The target is TsaE, a bacterial protein needed to make the tRNA modification threonylcarbamoyladenosine. The site spans a strand with hydrophobic side chains, the neighbouring loops and a helical stretch rich in acidic residues.

Target sequence: MSEEFRLISTSPEQTREAGRLLGGLLQGPVLIFLIGEMGGGKTCFTQGIGAGISGAAEICLTSPSYTLMNFYPGRLDLYHFDLFRLHGEEDLEDIGFSEYLEEEGVVVVEWADRIDCSRRDGLLVRFDYQSETRRLLVFSASGEAGEKLLRRFCRELTAKGKSLPDLLPTRLYQEEDDTV

Starting binder, a 125-residue nanobody: QVQLVESGGGLVQAGGSLRLSCAASGRTSVIHTVGWFRQAPGKEREFVAAILIRGGTAYYADSVKGRFTISRDNAKNTVYLQMNSLKPEDTAVYYCAAATVISRLYDDENNYVYWGQGTQVTVSS

Numbering runs sequentially along each chain, not by an antibody scheme, and every change is to the binder. All structures and outcomes here are computational predictions, and none has been measured.

At the start, the binder's CDR1 loop lies against target Phe71 and Tyr100, CDR2 meets the acidic stretch around target Ile95, and CDR3 pairs its backbone with target Tyr66, Leu68 and Met69.

Q: Does methionine in place of Ser29, with isoleucine in place of Ser103, favour or disfavour binding?

A: It strongly disfavours predicted binding. Ser29 only grazes target Phe71, and Ser103 target Tyr66 and Thr67. The changed binder cannot be placed reliably, so no contacts explain the loss. We keep the starting design.

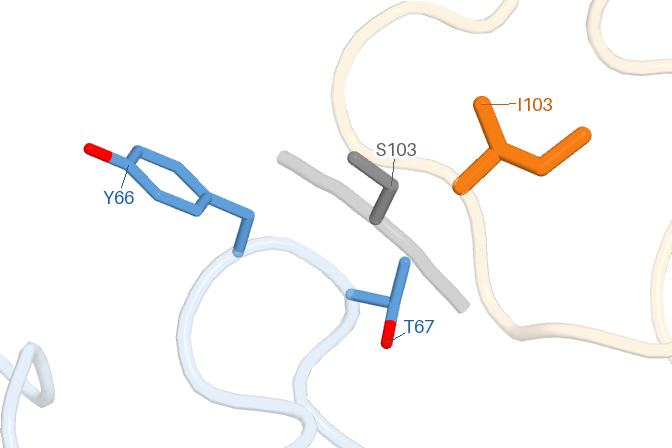
Isoleucine in place of Ser103 near target Tyr66 and Thr67, with the old side chain gray, the new one orange and target residues blue. Here and below, any dashes link polar atoms that lie close in one sampled model; the text counts only contacts that most of the models share.

Q: Is arginine in place of Ser29 positive, negative or null for affinity?

A: Positive, by prediction. Where serine hardly reaches target Phe71, arginine rests against the ring and forms a salt bridge with target Asp77. Its long stem and charged tip probably suit this pairing of an aromatic with an acid. This becomes the best design so far.

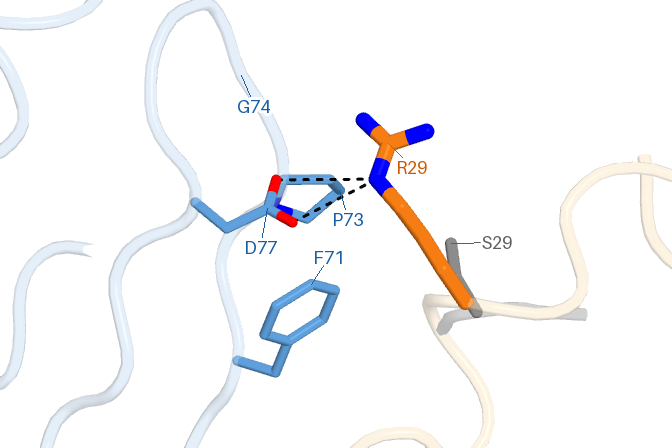
Arginine in place of Ser29, with target Phe71 and Asp77.

Q: Is methionine in place of Ser103 expected to increase affinity?

A: No, a decrease is expected. Serine hydrogen-bonds to the backbone of target Tyr66, whereas methionine leans on target Thr67. The binder's Arg104 gains contact with target Arg85 but loses its backbone bond to Tyr66 and its salt bridge to target Asp91, and binder Leu105 leaves Tyr66. Methionine seems to unsettle the loop, so serine stays.

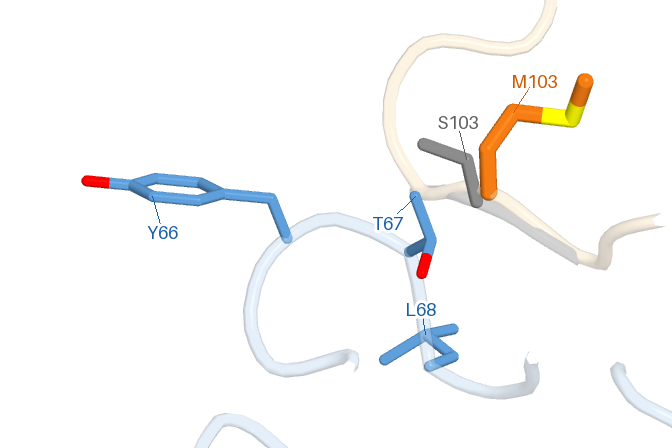
Methionine in place of Ser103, with target Tyr66, Thr67 and Leu68.

Q: True or false: binding changes very little with lysine in place of Arg29, leucine in place of His32 and asparagine in place of Arg104?

A: False; predicted binding deteriorates sharply. The old residues supply salt bridges to target Asp77 and Asp91 and hydrogen bonds to target Tyr100 and His87. The new design has no trustworthy placement, so we cannot tell which change matters. All three are dropped.

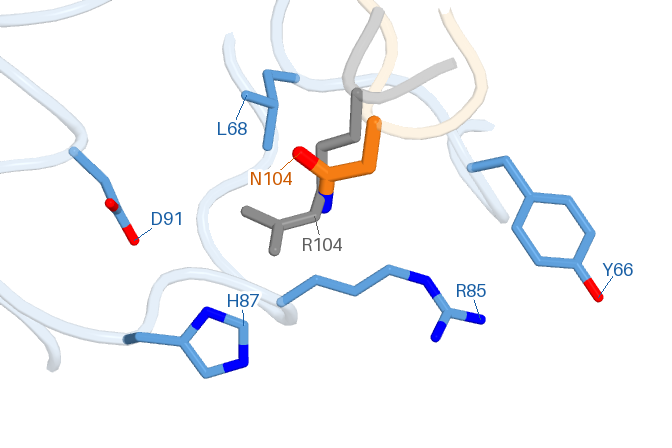
Asparagine in place of Arg104, with target Tyr66, His87 and Asp91.

Q: What do alanine in place of Gly55 and leucine in place of Arg104 do to affinity?

A: They raise predicted affinity. Alanine settles against target Ile95, which glycine only brushes. Leucine gives up arginine's bonds to target His87 and Asp91, but keeps the backbone bond to target Tyr66 and lies against Tyr66, Leu68 and Arg85. Added nonpolar contact may outweigh the polar losses, though neither change is tested alone. Both carry forward.

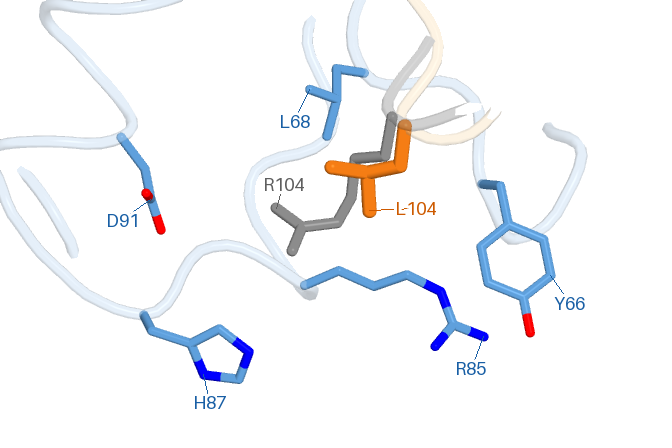
Leucine in place of Arg104, with target Tyr66, Leu68 and Arg85.

Q: Do tyrosines in place of His32 and Leu52 favour or disfavour binding?

A: They heavily disfavour it in the model. Tyr32 keeps histidine's neighbours but lacks its hydrogen bond to target Tyr100. Tyr52 touches target Asp94 as well as Ile95. Despite gains elsewhere, CDR3 loses packing against target Tyr66, Leu68 and Asn70, suggesting that the larger rings shift the binder. Neither is kept.

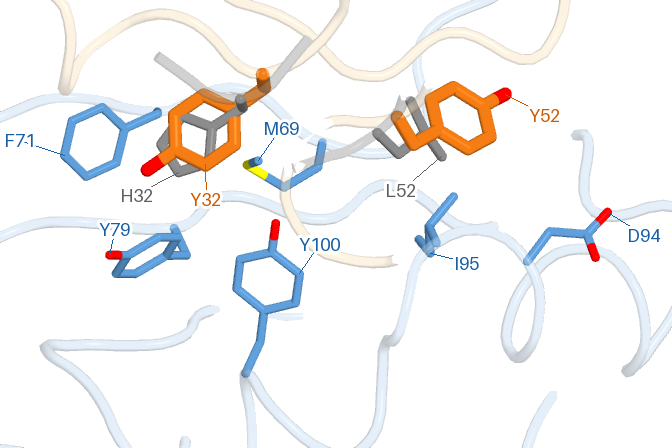
Tyrosines in place of His32 and Leu52, with target Phe71, Asp94, Ile95 and Tyr100.

Q: Are tyrosine in place of Arg54 and aspartate in place of Ser103 positive, negative or null for affinity?

A: Null, most likely, as computed. Tyrosine still lies against target Tyr100 and Glu103, without the salt bridge to the latter. Aspartate trades serine's hydrogen bond to target Tyr66 for bonds to target Thr67. Gains and losses may cancel, and the best design so far stands.

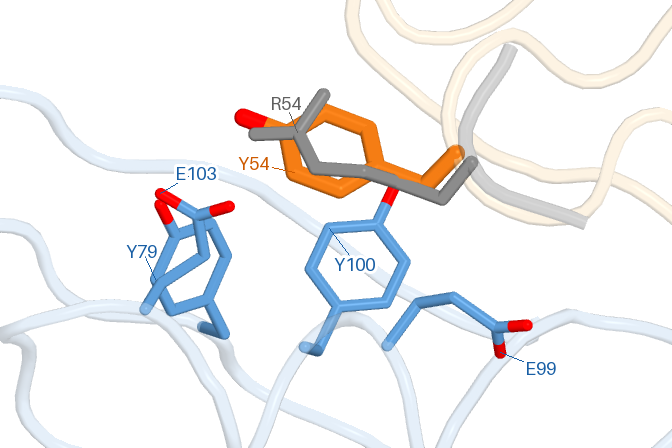
Tyrosine in place of Arg54, with target Tyr100 and Glu103.

Q: Is serine in place of Thr57 expected to increase affinity?

A: No, little change is expected. Both residues hydrogen-bond to the backbone of target Asp94, so threonine's extra methyl group appears to add little. Threonine stays.

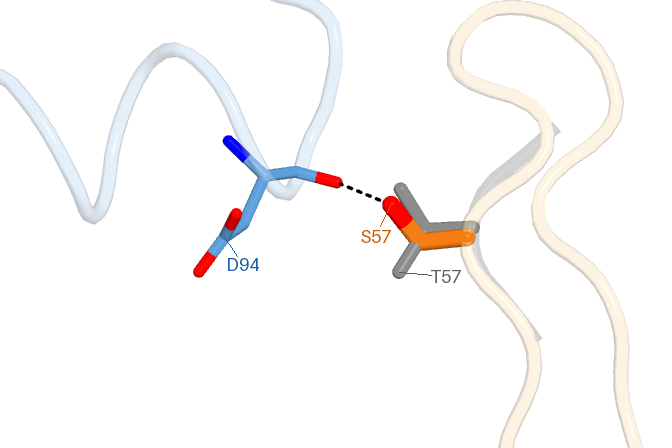
Serine in place of Thr57, with target Asp94.

Q: True or false: serine in place of Arg54, with glutamate in place of Ser103, changes binding very little?

A: False; modelled binding is far weaker. Ser54 still touches target Tyr100 but no longer reaches target Glu103. The new glutamate bonds to target Thr67 instead of Tyr66, and binder His32 loses target Tyr79. Since tyrosine with aspartate is tolerated, lost packing at 54 or the longer acid at 103 could be responsible. We discard both.

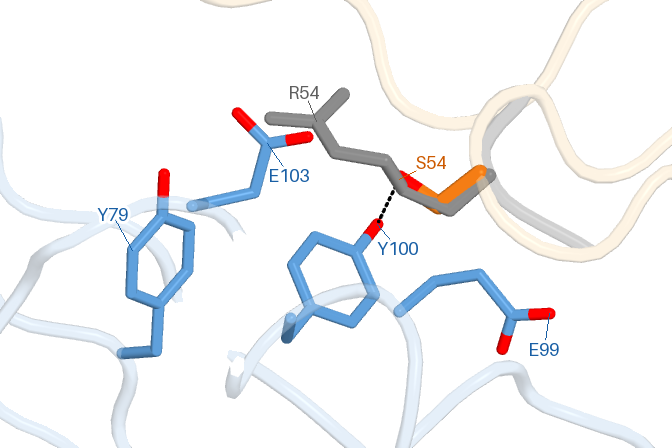
Serine in place of Arg54, with target Tyr100 and Glu103.

Q: What happens to affinity with valine in place of Leu52, glycine in place of Arg54 and phenylalanine in place of Leu104?

A: It is predicted to fall steeply. Valine scarcely reaches target Ile95, and glycine forfeits arginine's hold on target Tyr100 and Glu103. Phenylalanine keeps leucine's contacts and adds target Asp91. The trimmed CDR2 is a plausible but unproven cause, and none is kept.

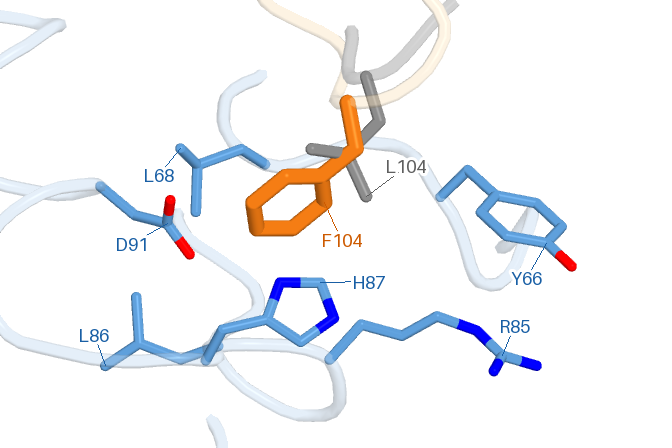
Phenylalanine in place of Leu104, with target Tyr66, Leu68, Arg85 and Asp91.

Q: Do histidines in place of Arg29 and Arg54, with methionine in place of Leu52, favour or disfavour binding?

A: They greatly disfavour computed binding. His29 stays on target Phe71 without the salt bridge to target Asp77. His54 hydrogen-bonds to target Tyr100 and Glu103 but likewise loses a salt bridge, while Met52 only skims target Ile95. These losses may add up, and the best design so far is unchanged.

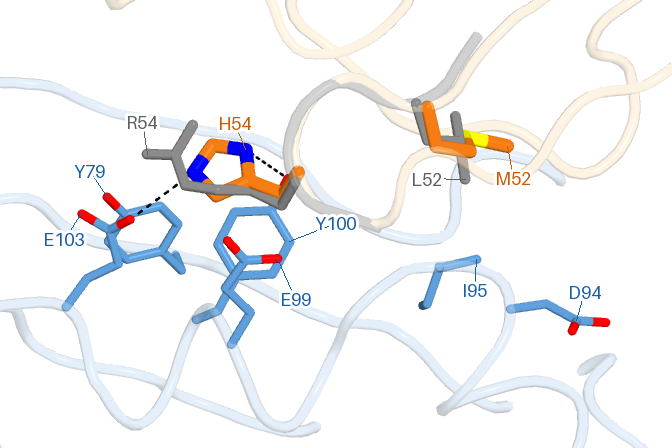
Histidine in place of Arg54 and methionine in place of Leu52, with target Ile95, Tyr100 and Glu103.

Q: How would you rate phenylalanine in place of Leu52, lysine in place of Arg54 and methionine in place of Leu105: positive, negative or null?

A: Positive for predicted affinity. Phe52 covers target Asp94 as well as Ile95. Lys54 retains arginine's packing and its salt bridge to target Glu103, and adds target Glu99. Met105 sits on target Tyr66, like leucine. Broader CDR2 contact may outweigh packing lost elsewhere on target Tyr79 and Leu68. All three carry forward.

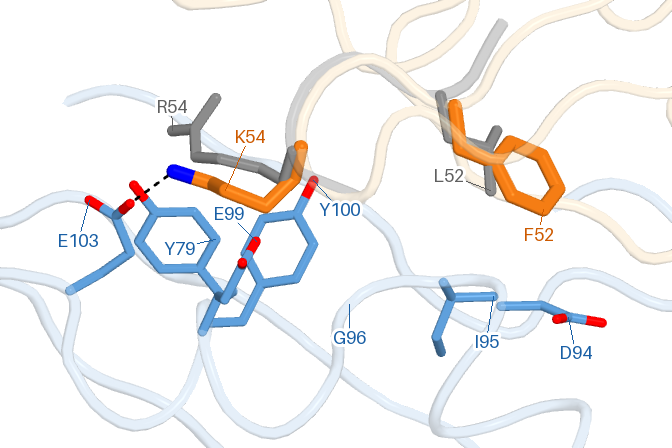
Lysine in place of Arg54 and phenylalanine in place of Leu52, with target Asp94, Ile95, Glu99 and Glu103.

Q: Are methionine in place of Lys54 and glycine in place of Val101 expected to increase affinity?

A: Yes, an increase is expected. Methionine spans target Glu99, Tyr100 and Glu103 without lysine's salt bridge, so reach may matter more here than charge. Glycine gives up valine's packing on target Thr67 and Asn70, and binder Phe52 leaves target Asp94. However, binder Thr100 gains a backbone hydrogen bond with target Phe71, perhaps because glycine frees the loop. The pair enters the best design so far.

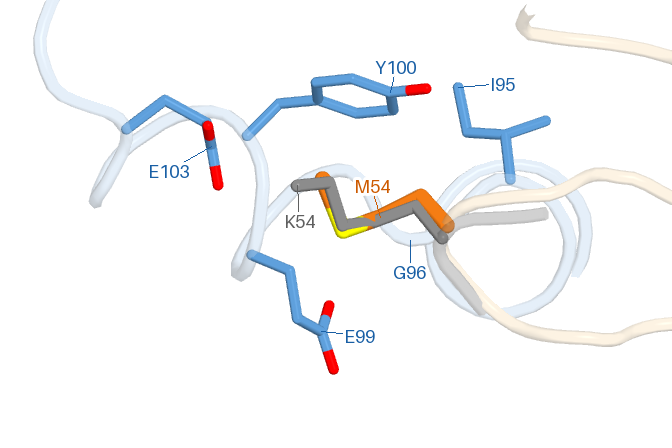
Methionine in place of Lys54, with target Glu99, Tyr100 and Glu103.

Q: True or false: tyrosine in place of Ala55 changes binding very little?

A: False; binding is predicted to deteriorate. Alanine rests on target Ile95, whereas tyrosine lies against target Glu93, Gly96 and Glu99. The ring is probably too large for the spot a methyl group fills. Alanine stays.

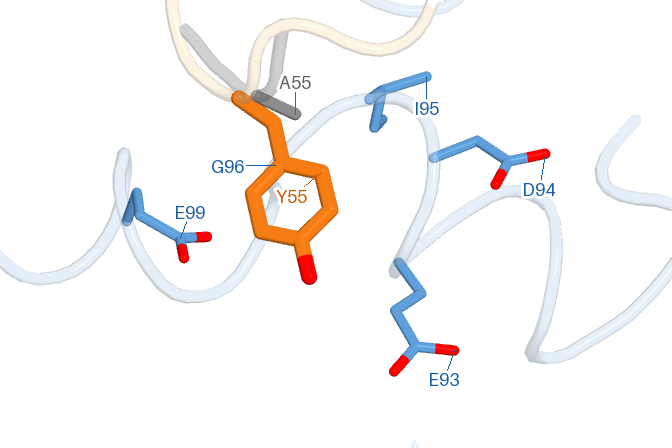
Tyrosine in place of Ala55, with target Glu93, Ile95, Gly96 and Glu99.

Q: What does histidine in place of Tyr114 do to affinity?

A: It leaves computed affinity about the same. Neither residue makes lasting contact with the target, which probably explains the indifference. We keep tyrosine.

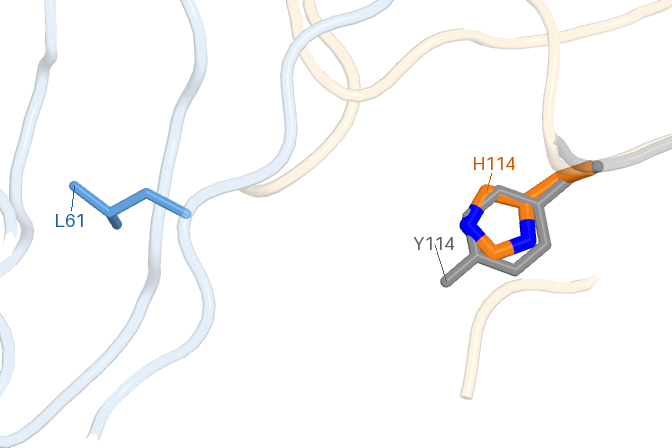
Histidine in place of Tyr114, with target Leu61.

Q: Do phenylalanine in place of His32 and lysine in place of Asn111 favour or disfavour binding?

A: They disfavour predicted binding. Phenylalanine keeps histidine's packing and adds target Tyr79, but cannot hydrogen-bond to target Tyr100. Lysine loses asparagine's contact with target Pro64, and CDR3 loosens at target Ser65 and Tyr66. Either change could be responsible, and neither is kept.

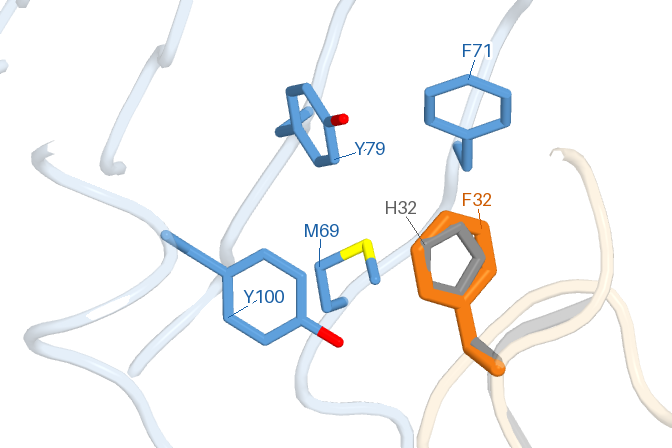
Phenylalanine in place of His32, with target Met69, Phe71, Tyr79 and Tyr100.

Q: Are serine in place of Arg29 and arginine in place of Met54 positive, negative or null for affinity?

A: Strongly negative, by prediction. Serine loses the salt bridge to target Asp77 and most contact with target Phe71. Arg54 leaves target Glu99, but forms a salt bridge with target Glu103 and a hydrogen bond to target Tyr79. Those bonds apparently cannot cover the losses, so Arg29 and Met54 stay.

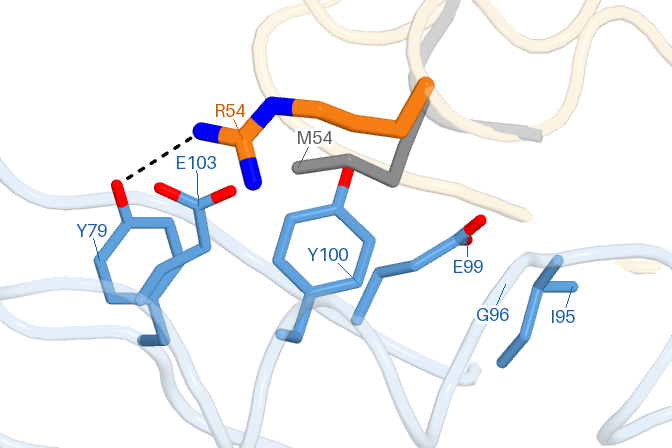
Arginine in place of Met54, with target Tyr79, Glu99, Tyr100 and Glu103.

Q: Are glycine in place of Arg29 and proline in place of Ile102 expected to increase affinity?

A: No, a large decrease is expected. Glycine loses target Asp77 and only grazes target Phe71. Proline, which has no backbone amide hydrogen, keeps the backbone bond to target Leu68 but loses the one to Met69, along with packing on target Tyr100. Binder Thr100 also loses its bond to Phe71. Both loops probably suffer, and neither change is kept.

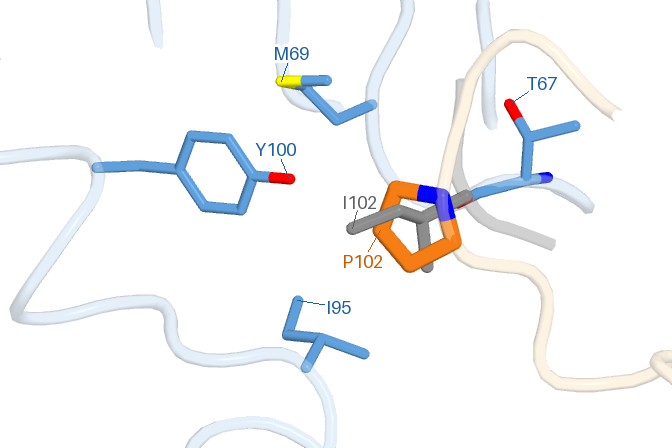
Proline in place of Ile102, with target Met69, Ile95 and Tyr100.

The best design overall differs from the start by Arg29, Phe52, Met54, Ala55, Gly101, Leu104 and Met105. It is predicted to bind far better, with a confidently modelled interface.

Final sequence: QVQLVESGGGLVQAGGSLRLSCAASGRTRVIHTVGWFRQAPGKEREFVAAIFIMAGTAYYADSVKGRFTISRDNAKNTVYLQMNSLKPEDTAVYYCAAATGISLMYDDENNYVYWGQGTQVTVSS

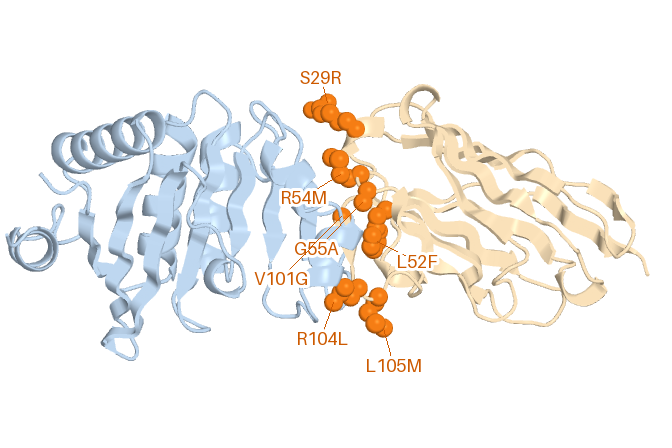
The final complex, with the target pale blue, the binder pale orange and side chains that differ from the start as orange spheres.

What does this target want from a binder? The predictions favour a CDR3 whose backbone, at positions 100, 102 and 104, pairs with the target between Tyr66 and Phe71. The preferred loop has glycine at 101, serine at 103 and hydrophobic side chains at 102, 104 and 105. In CDR1, they favour arginine at 29, reaching target Phe71 and Asp77, and histidine at 32, bonding to target Tyr100. In CDR2, despite the nearby acids, they favour nonpolar packing: phenylalanine at 52 and a small alanine at 55 against target Ile95, and a long side chain at 54 across target Glu99, Tyr100 and Glu103.

The predictions argue directly against methionine at 103 and tyrosine at 55. Less certainly, because these changes come in combinations, they argue against shortening 29 or 54, removing the hydrogen bond at 32, and putting proline at 102.